# Mutations in a minibinder against a 2EXR domain-containing protein

The starting design is a helical minibinder of 82 residues, set against a 2EXR domain-containing protein from Mycosphaerellaceae.

Target: MSLARLLTLPLEIRELVWEHVLTEADQTLVTFRLDAFQREYYSYSTQPALARVSRQIRSESLPIWYERNRFIFHTEDAKAQDVRTWLRCNELHLEHIRHITLWVRYIPPANAHLQGALAVSIDRRKKHDPWQVDPNWTWITVLRRPPDLARDASYLIEKLRDMTSSISKDRAGVDDYYALIYRLRLLYIQEKTSARQLE

Starting design: MSKYPIAELDPKWLLEQGFPKEPFLAYLKRRFGLDDEAIRVARQVVEEFQDEPDDGMTDEEQMKELLRRIEKRLDEFERRRQ

In silico complex, binder last:
């Protein structure tokens, strides 16, 4: 089937085709360098090649790509500039995003040497709906869950609920999303630092 | 003798890679040629391990134990389907 023949179909049918082509996996990692092993599982966060074929296809397909894919952000300070750059490069399309997951590095108690991360997520059905925090967090590391993990996860979810209003407005921009991502990390560090001092 | 010598992998090196569950399983699949059924077995072992209470083992001790469990479970699986 040629591209020209495809474009003669009704818009609703074309959108189903774009949706099929553009939704590859549930997890699209927002990163500028995938390490060797991440490349085998996560999609790159750059706009799809389909959006470069023509203006018509771009205007029809690009909103679908942002709407249907889940964007995963690292919350670590080492990734902050890359995340800010991605948000800036994609500023005109942020209103289309429906699914965000934050990877938050677990902060162990004092004198513990544990590696791991939690995933916490927010979702909205439409671009003007308030963001809702998914209560179902995930431990994304292969190691055993630390004993206090559920408490840490509950803390993160509670704070995320408090903070989503900043990005639930009509015209949330780069700074609003960036602030949510990195303030959550800051609050978690502060909470865990206070707990360590009371031990 | 194990068909898949997973327990011989270096636990420190694996920890340095910082694998989430699915990239970790993809690595095992490629490294040892696991088919879809074998990967399902390995995934189940990881998920069971994740759900166990942490008993104060270091990350390296945990990784070493996880690798041994995966190898053992895969050995049992292979014996059954042969």
């Amino acid at each position: 089937m040629s591209l020209a023949r495809l474009l003669t179909l009704p818009l609703e049918i074309r959108e189903l085709v774009w949706e099929h082509v553009l939704t590859e996996a549930d997890q699209t990692l927002v990163t500028f360098r995938l390490d060797a092993f991440q490349r085998e599982y996560y999609s790159y966060s750059t706009q799809p090649a389909l959006a470069r074929v023509s203006r018509q296809i771009r205007s029809e397909s690009l909103p679908i790509w942002y709407e249907r894919n889940r964007f995963i952000f690292h919350t670590e300070d080492a990734k902050a500039q890359d995340v800010r750059t991605w948000l800036r490069c994609n500023e005109l399309h942020l209103e289309h995003i429906r699914h965000i997951t934050l990877w938050v590095r677990y902060i162990p108690p004092a004198n513990a040497h544990l590696q791991g991360a939690l995933a916490v997520s927010i979702d909205r059905r439409k671009k003007h709906d308030p963001w809702q925090v998914d209560p179902n967090w995930t431990w994304i590391t292969v190691l055993r869950r630390p004993p206090d993990l559920a408490r840490d996860a509950s803390y993160l979810i509670e704070k995320l609920r408090d903070m989503t209003s900043s990005i639930s407005k009509d015209r949330a921009g780069v700074d609003d999303y960036y602030a949510l991502i990195y303030r959550l990390r800051l609050l978690y560090i502060q909470e865990k630092t206070s707990a360590r001092q009371l031990e | 003798m194990s068909k898949y010598p997973i327990a011989e992998l270096d636990p420190k090196w694996l920890l340095e890679q910082g694998f989430p569950k699915e990239p970790f399983l993809a690595y095992l699949k490629r490294r040892f040629g696991l088919d879809d059924e074998a990967i399902r077995v390995a995934r189940q072992v990881v998920e069971e391990f994740q759900d166990e209470p942490d008993d104060g083992m270091t990350d390296e001790e945990q990784m070493k134990e996880l690798l041994r469990r995966i190898e053992k479970r895969l050995d049992e699986f292979e014996r059954r389907r042969q």

The binder's first two helices gather around target Phe37, with target Glu40 and Tyr41 beside helix 2. Helices 3 and 4 meet a target loop that presents hydrophobic Val142 and Leu143, followed by Arg144 and Arg145.

All structures and outcomes here are computed predictions rather than measurements. Each variant carries one binder mutation and is compared with the parent sequence, meaning the best design so far.

## Asp59 to Gln

Problem: Does the Asp59 to Gln variant lose or gain predicted affinity relative to the parent sequence?

Solution: Neither, so Asp59 stays. Both residues, in helix 4, touch target Leu114 and Leu143 and hydrogen-bond to the backbone of target Gln115. Glutamine adds some packing there, and the negative charge appears dispensable.

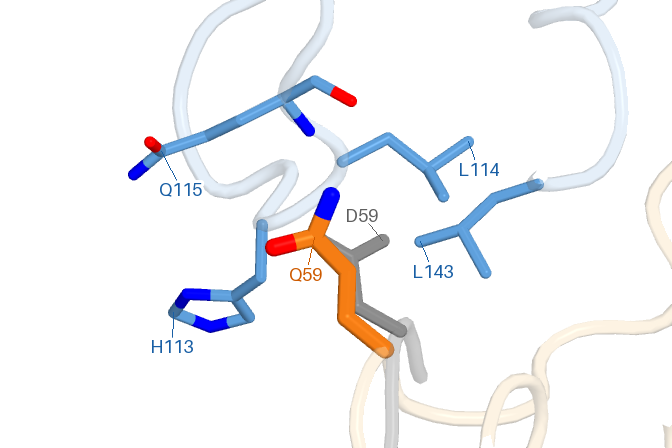
Asp59 to Gln, with the old side chain gray, the new one orange, and target His113, Leu114, Gln115 and Leu143 blue. These views use one predicted model apiece and draw its polar contacts as dashes; the text goes by what most predictions agree on, which may be fewer bonds.

## Glu22 to Ser

Problem: Would dropping Glu22 to Ser from the panel mean missing a better binder?

Solution: No, predicted binding is about the same, and Glu22 stays. Either residue lies against target Tyr41 from helix 2, suggesting that a long acidic side chain is unnecessary. Binder Lys21 loses its backbone hydrogen bond with target Ile140, while binder Pro20 comes to touch that residue.

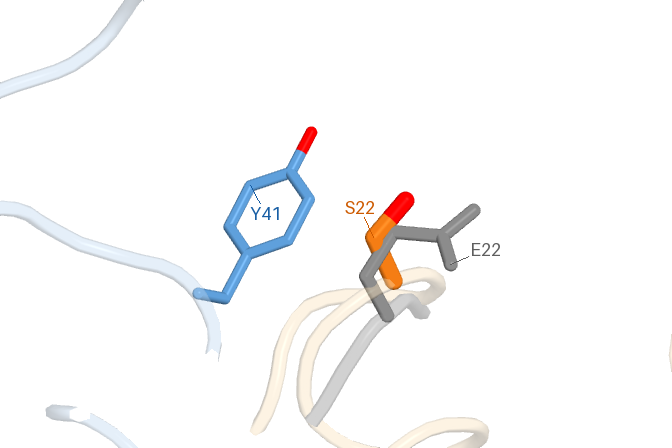
Glu22 to Ser beside target Tyr41.

## Phe19 to Glu

Problem: How does Phe19 to Glu affect binding to the target?

Solution: Favourably: predicted binding improves, and Glu19 is carried forward. In the loop after helix 1, phenylalanine rests on target Phe37. Glutamate instead meets target Thr141 and forms a backbone-to-backbone hydrogen bond with target Val142. Giving up the aromatic contact may let this loop settle against the target's loop.

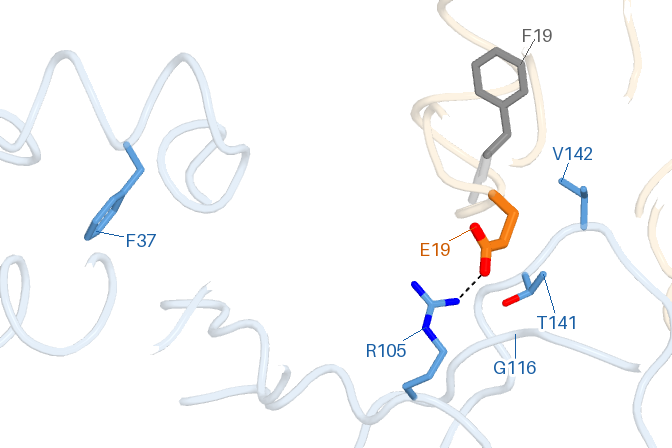
Phe19 to Glu with target Phe37, Arg105, Thr141 and Val142.

## Asp59 to Pro

Problem: Would the Asp59 to Pro variant be preferred over the parent sequence?

Solution: Yes, it is predicted to bind better, and Pro59 is kept. Aspartate's hydrogen bond to the target Gln115 backbone and its contact with target Leu143 give way to packing against target His113 and Gln115. Elsewhere, binder Glu19 gains a hydrogen bond to target Gln115, and target Leu143 regains contact with binder Leu15 while losing binder Phe49. The rigid ring may help position helix 4.

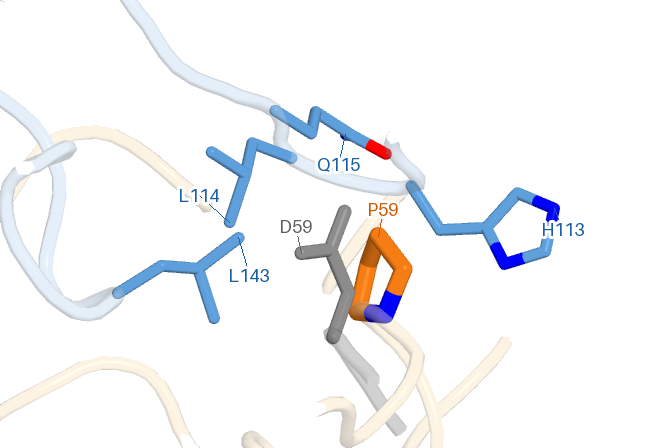
Asp59 to Pro with target His113, Leu114, Gln115 and Leu143.

## Tyr27 to Phe

Problem: Could you tell me whether Tyr27 to Phe loses or gains affinity?

Solution: Neither gain nor loss is predicted, so Tyr27 stays. Both rings reach from helix 2 to target Phe37, which suggests that the hydroxyl contributes little.

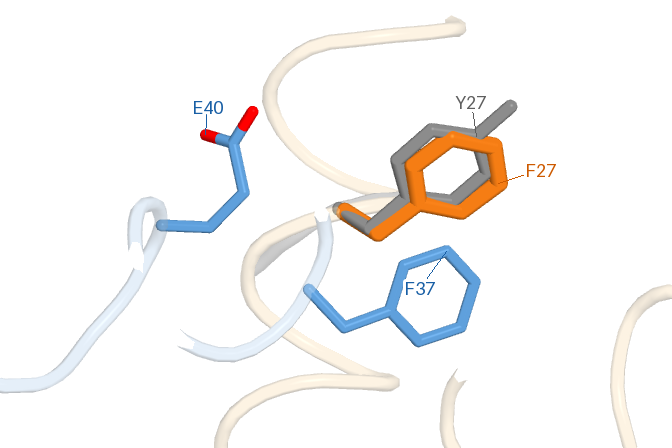
Tyr27 to Phe beside target Phe37 and Glu40.

## Pro23 to Ser

Problem: If I set aside Pro23 to Ser, would I miss a better binder?

Solution: Yes, it is predicted to bind better, and Ser23 joins the parent sequence. Proline in helix 2 touches target Phe37, Tyr41 and Tyr42, whereas serine touches only Phe37. Binder Glu19 also loses its hydrogen bonds with target Gln115 and Val142. These losses do not explain the gain, though a small polar residue may sit more comfortably here.

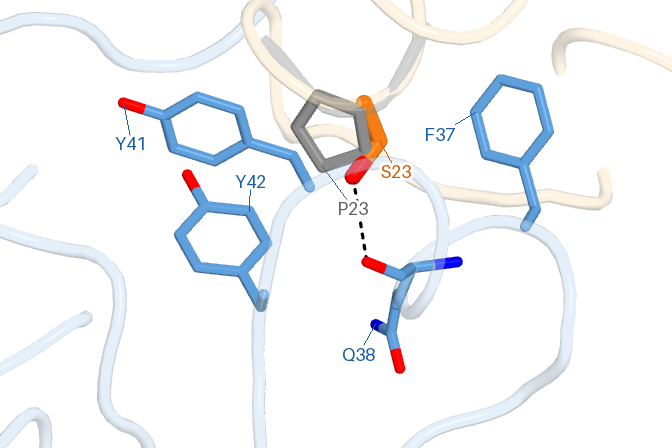
Pro23 to Ser with target Phe37, Gln38, Tyr41 and Tyr42.

## Arg30 to Asp

Problem: How would you characterise the effect of Arg30 to Asp on binding?

Solution: Unfavourable: predicted binding suffers, and Arg30 stays. This helix 2 arginine lies against target Glu40 and forms a salt bridge with it. Aspartate puts a negative charge near that glutamate, probably turning attraction into repulsion. Binder Tyr27 also loses touch with target Glu40.

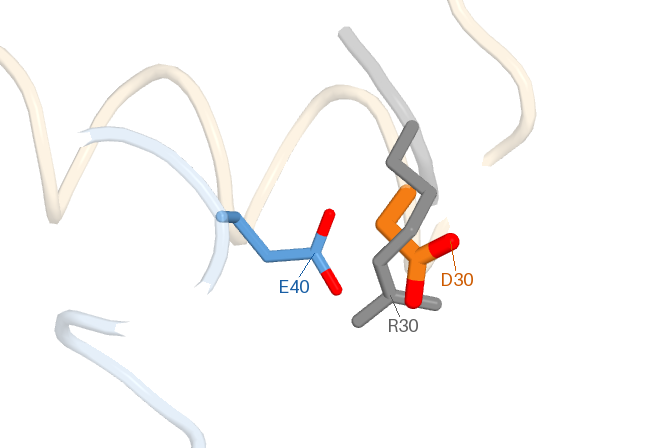
Arg30 to Asp beside target Glu40.

## Val46 to Trp

Problem: Is the Val46 to Trp variant preferable for engaging the target?

Solution: No, the parent sequence is predicted to bind far better and is retained. Valine in helix 3 meets target Val142. Tryptophan keeps that contact and adds a hydrogen bond to its backbone, but binder Gln50 and Leu66 lose their hold on target Val142, and binder Glu52 stops packing against target Arg144. The bulky ring probably crowds its neighbours, and new contacts from binder Lys21 and Phe49 do not compensate.

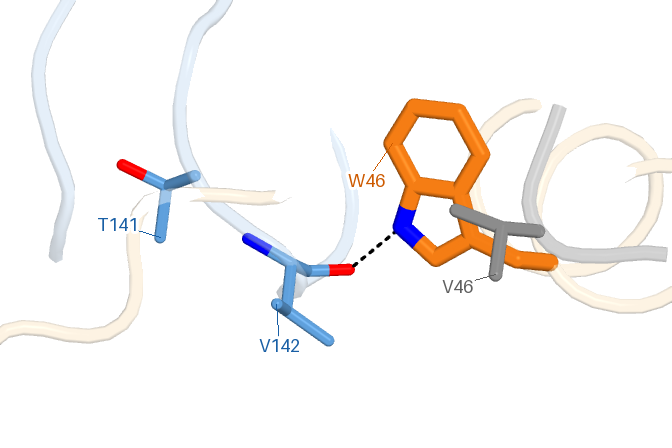
Val46 to Trp beside target Thr141 and Val142.

## Ala26 to Lys

Problem: Does affinity rise or fall with Ala26 to Lys?

Solution: Predicted affinity falls, so Ala26 stays. Alanine in helix 2 nestles against target Glu40 and Tyr41, while lysine keeps only Tyr41 and forms no salt bridge. The close approach seems to suit a short side chain.

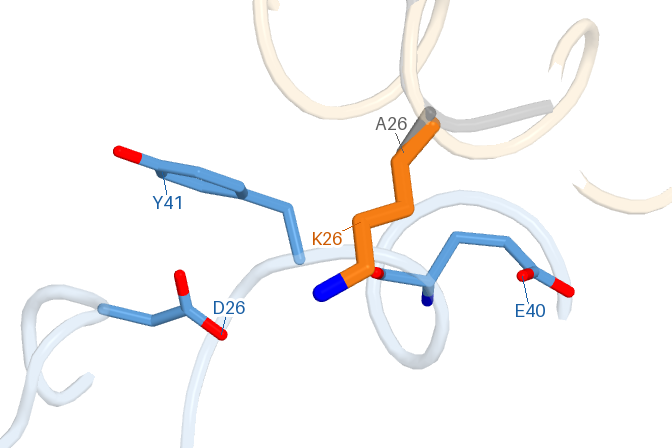
Ala26 to Lys with the target's Asp26, Glu40 and Tyr41.

## Tyr27 to Asp

Problem: Would leaving out Tyr27 to Asp mean overlooking a better binder?

Solution: No, predicted binding declines, and the mutation is dropped. Tyrosine spans target Phe37 and Glu40. Aspartate reaches only Phe37, which also loses its contact with binder Leu14. Since phenylalanine was tolerated earlier, the likely cost is exchanging an aromatic surface for a small charged group.

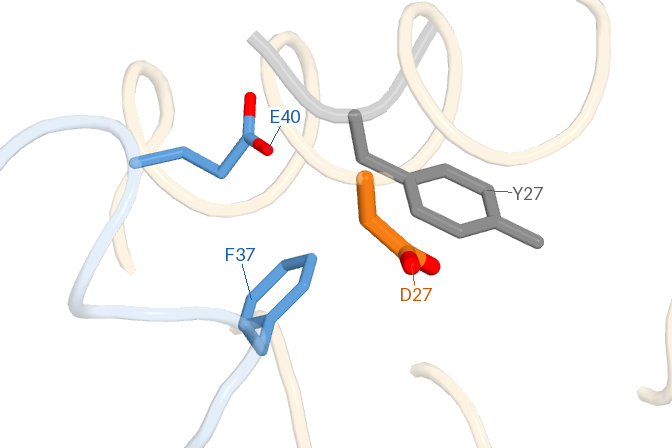
Tyr27 to Asp beside target Phe37 and Glu40.

## Ser23 to Met

Problem: What does Ser23 to Met do to binding?

Solution: Predicted binding suffers greatly, and Ser23 stays. Methionine adds target Gln38, Tyr41 and Tyr42 to serine's contact with Phe37, yet binder Ala26 and Tyr27 both part from target Glu40. The longer side chain may wedge helix 2 away from the target.

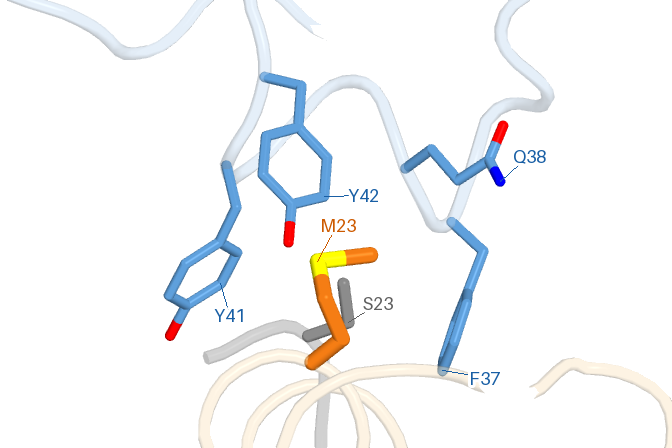
Ser23 to Met with target Phe37, Gln38, Tyr41 and Tyr42.

## Arg30 to Lys

Problem: Would Arg30 to Lys be preferred over the parent sequence?

Solution: No, the parent sequence is predicted to bind better and keeps Arg30. Lysine preserves both the packing and the salt bridge with target Glu40, but binder Tyr27 loses its contact there. Charge alone seems insufficient, and arginine's broad, flat end may support the local packing.

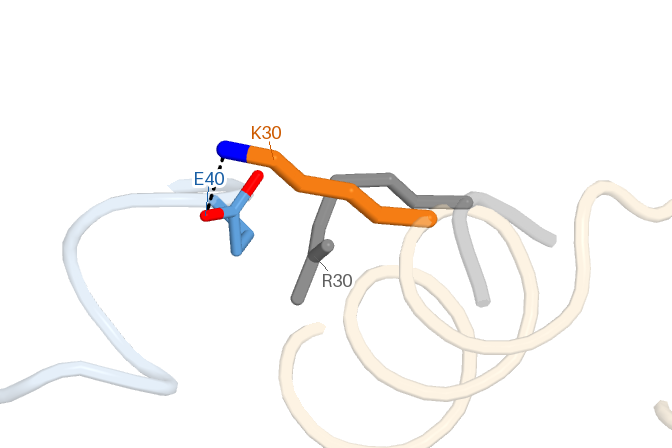
Arg30 to Lys beside target Glu40.

## Leu15 to Gln

Problem: Does the Leu15 to Gln variant gain or lose affinity?

Solution: It loses a great deal of predicted affinity, so Leu15 stays. Leucine in helix 1 rests against target Leu143, whereas glutamine finds no lasting partner. Binder Gln17 also slips off target Phe37. The hydrophobic pairing probably helps anchor this helix.

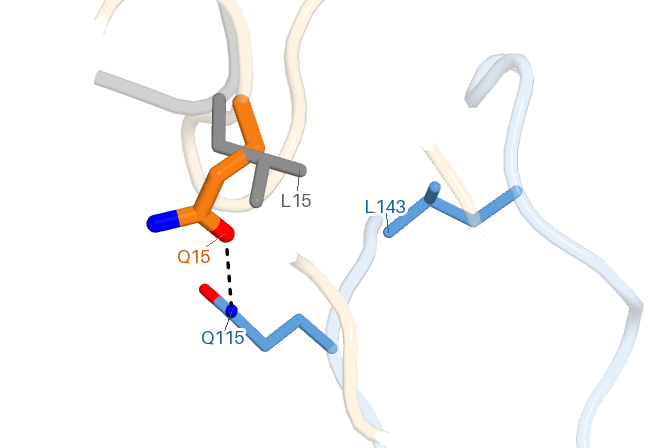
Leu15 to Gln with target Gln115 and Leu143.

## Glu19 to Pro

Problem: Would I miss a better binder by dropping Glu19 to Pro?

Solution: No, predicted binding declines sharply, and Glu19 stays. Proline leaves target Thr141 for Phe37, the partner of the original phenylalanine, and binder Tyr27 loses target Glu40. Both less favoured residues thus face Phe37, suggesting that this loop is better placed toward target Thr141. Proline's constrained backbone may add to the cost.

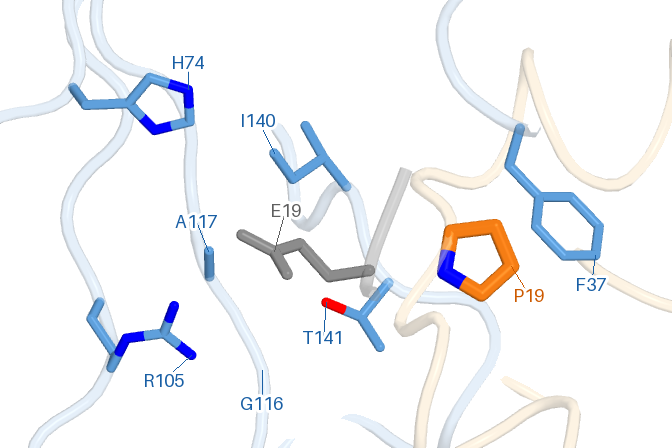
Glu19 to Pro with target Phe37, Arg105, Ile140 and Thr141.

## Val46 to Ile

Problem: What is the effect of Val46 to Ile on binding?

Solution: Neutral: predicted binding is essentially unaltered, and Val46 stays. Both branched hydrophobic residues meet target Val142. There appears to be room for an extra carbon, though not for tryptophan's rings.

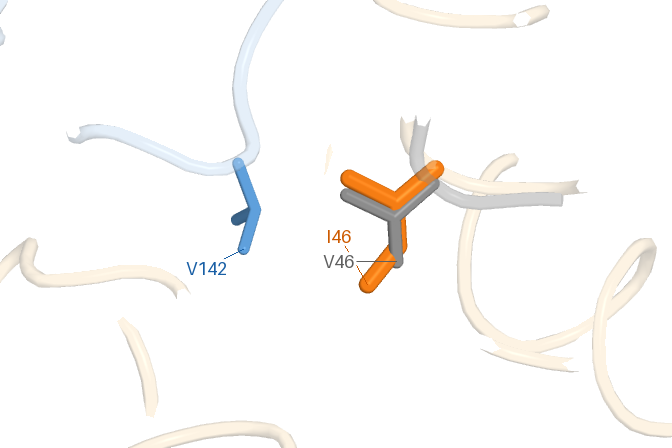
Val46 to Ile beside target Val142.

## Ser23 to Ala

Problem: Would the Ser23 to Ala variant engage the target better than the parent sequence?

Solution: No, the parent sequence is predicted to bind better, so Ser23 stays. Both residues touch target Phe37, and the contacts leave the difference unexplained. Small size alone seems not to be enough, which hints at a role for serine's hydroxyl.

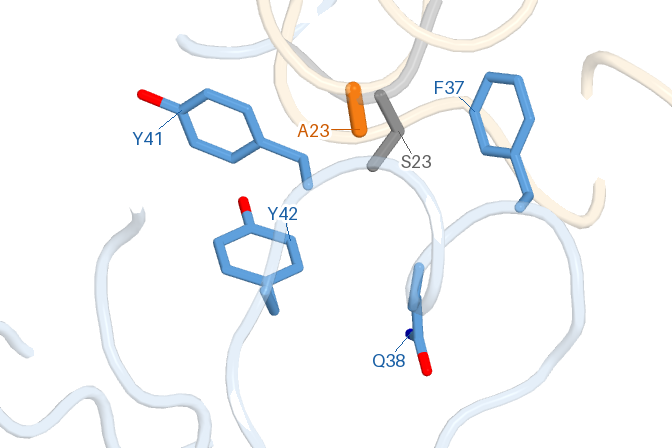
Ser23 to Ala with target Phe37, Gln38, Tyr41 and Tyr42.

## What this target wants from a binder

The best design combines Phe19 to Glu, Asp59 to Pro and Pro23 to Ser. It is predicted to bind far better than the starting design, and its interface is modelled with confidence.

Final design: MSKYPIAELDPKWLLEQGEPKESFLAYLKRRFGLDDEAIRVARQVVEEFQDEPDDGMTPEEQMKELLRRIEKRLDEFERRRQ

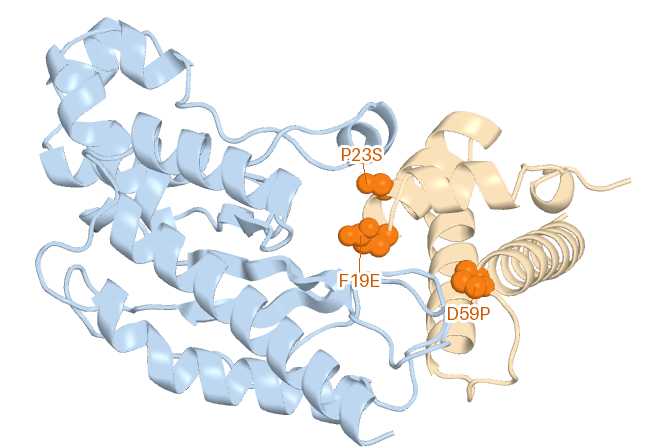
The final complex, with the target pale blue, the binder pale orange and the side chains that differ from the start as orange spheres.

Around target Phe37, Glu40 and Tyr41, the predictions favour a closely fitting binder helix 2: serine at 23, a small residue such as alanine at 26, an aromatic ring at 27 and arginine at 30. Along target Thr141 to Leu143, they favour binder Glu19, hydrophobic Leu15 and a modest branched residue at 46, with binder Pro59 against target His113 and Gln115. Binder Asp51, Glu52 and Asp55 form salt bridges with target Arg144 or Arg145, although no variant tests their importance.

The predictions disfavour bulky side chains at binder positions 23, 26 and 46, acidic ones at 27 and 30, a polar replacement for Leu15, and proline at 19. They also caution against adding contacts at one position when its neighbours lose theirs.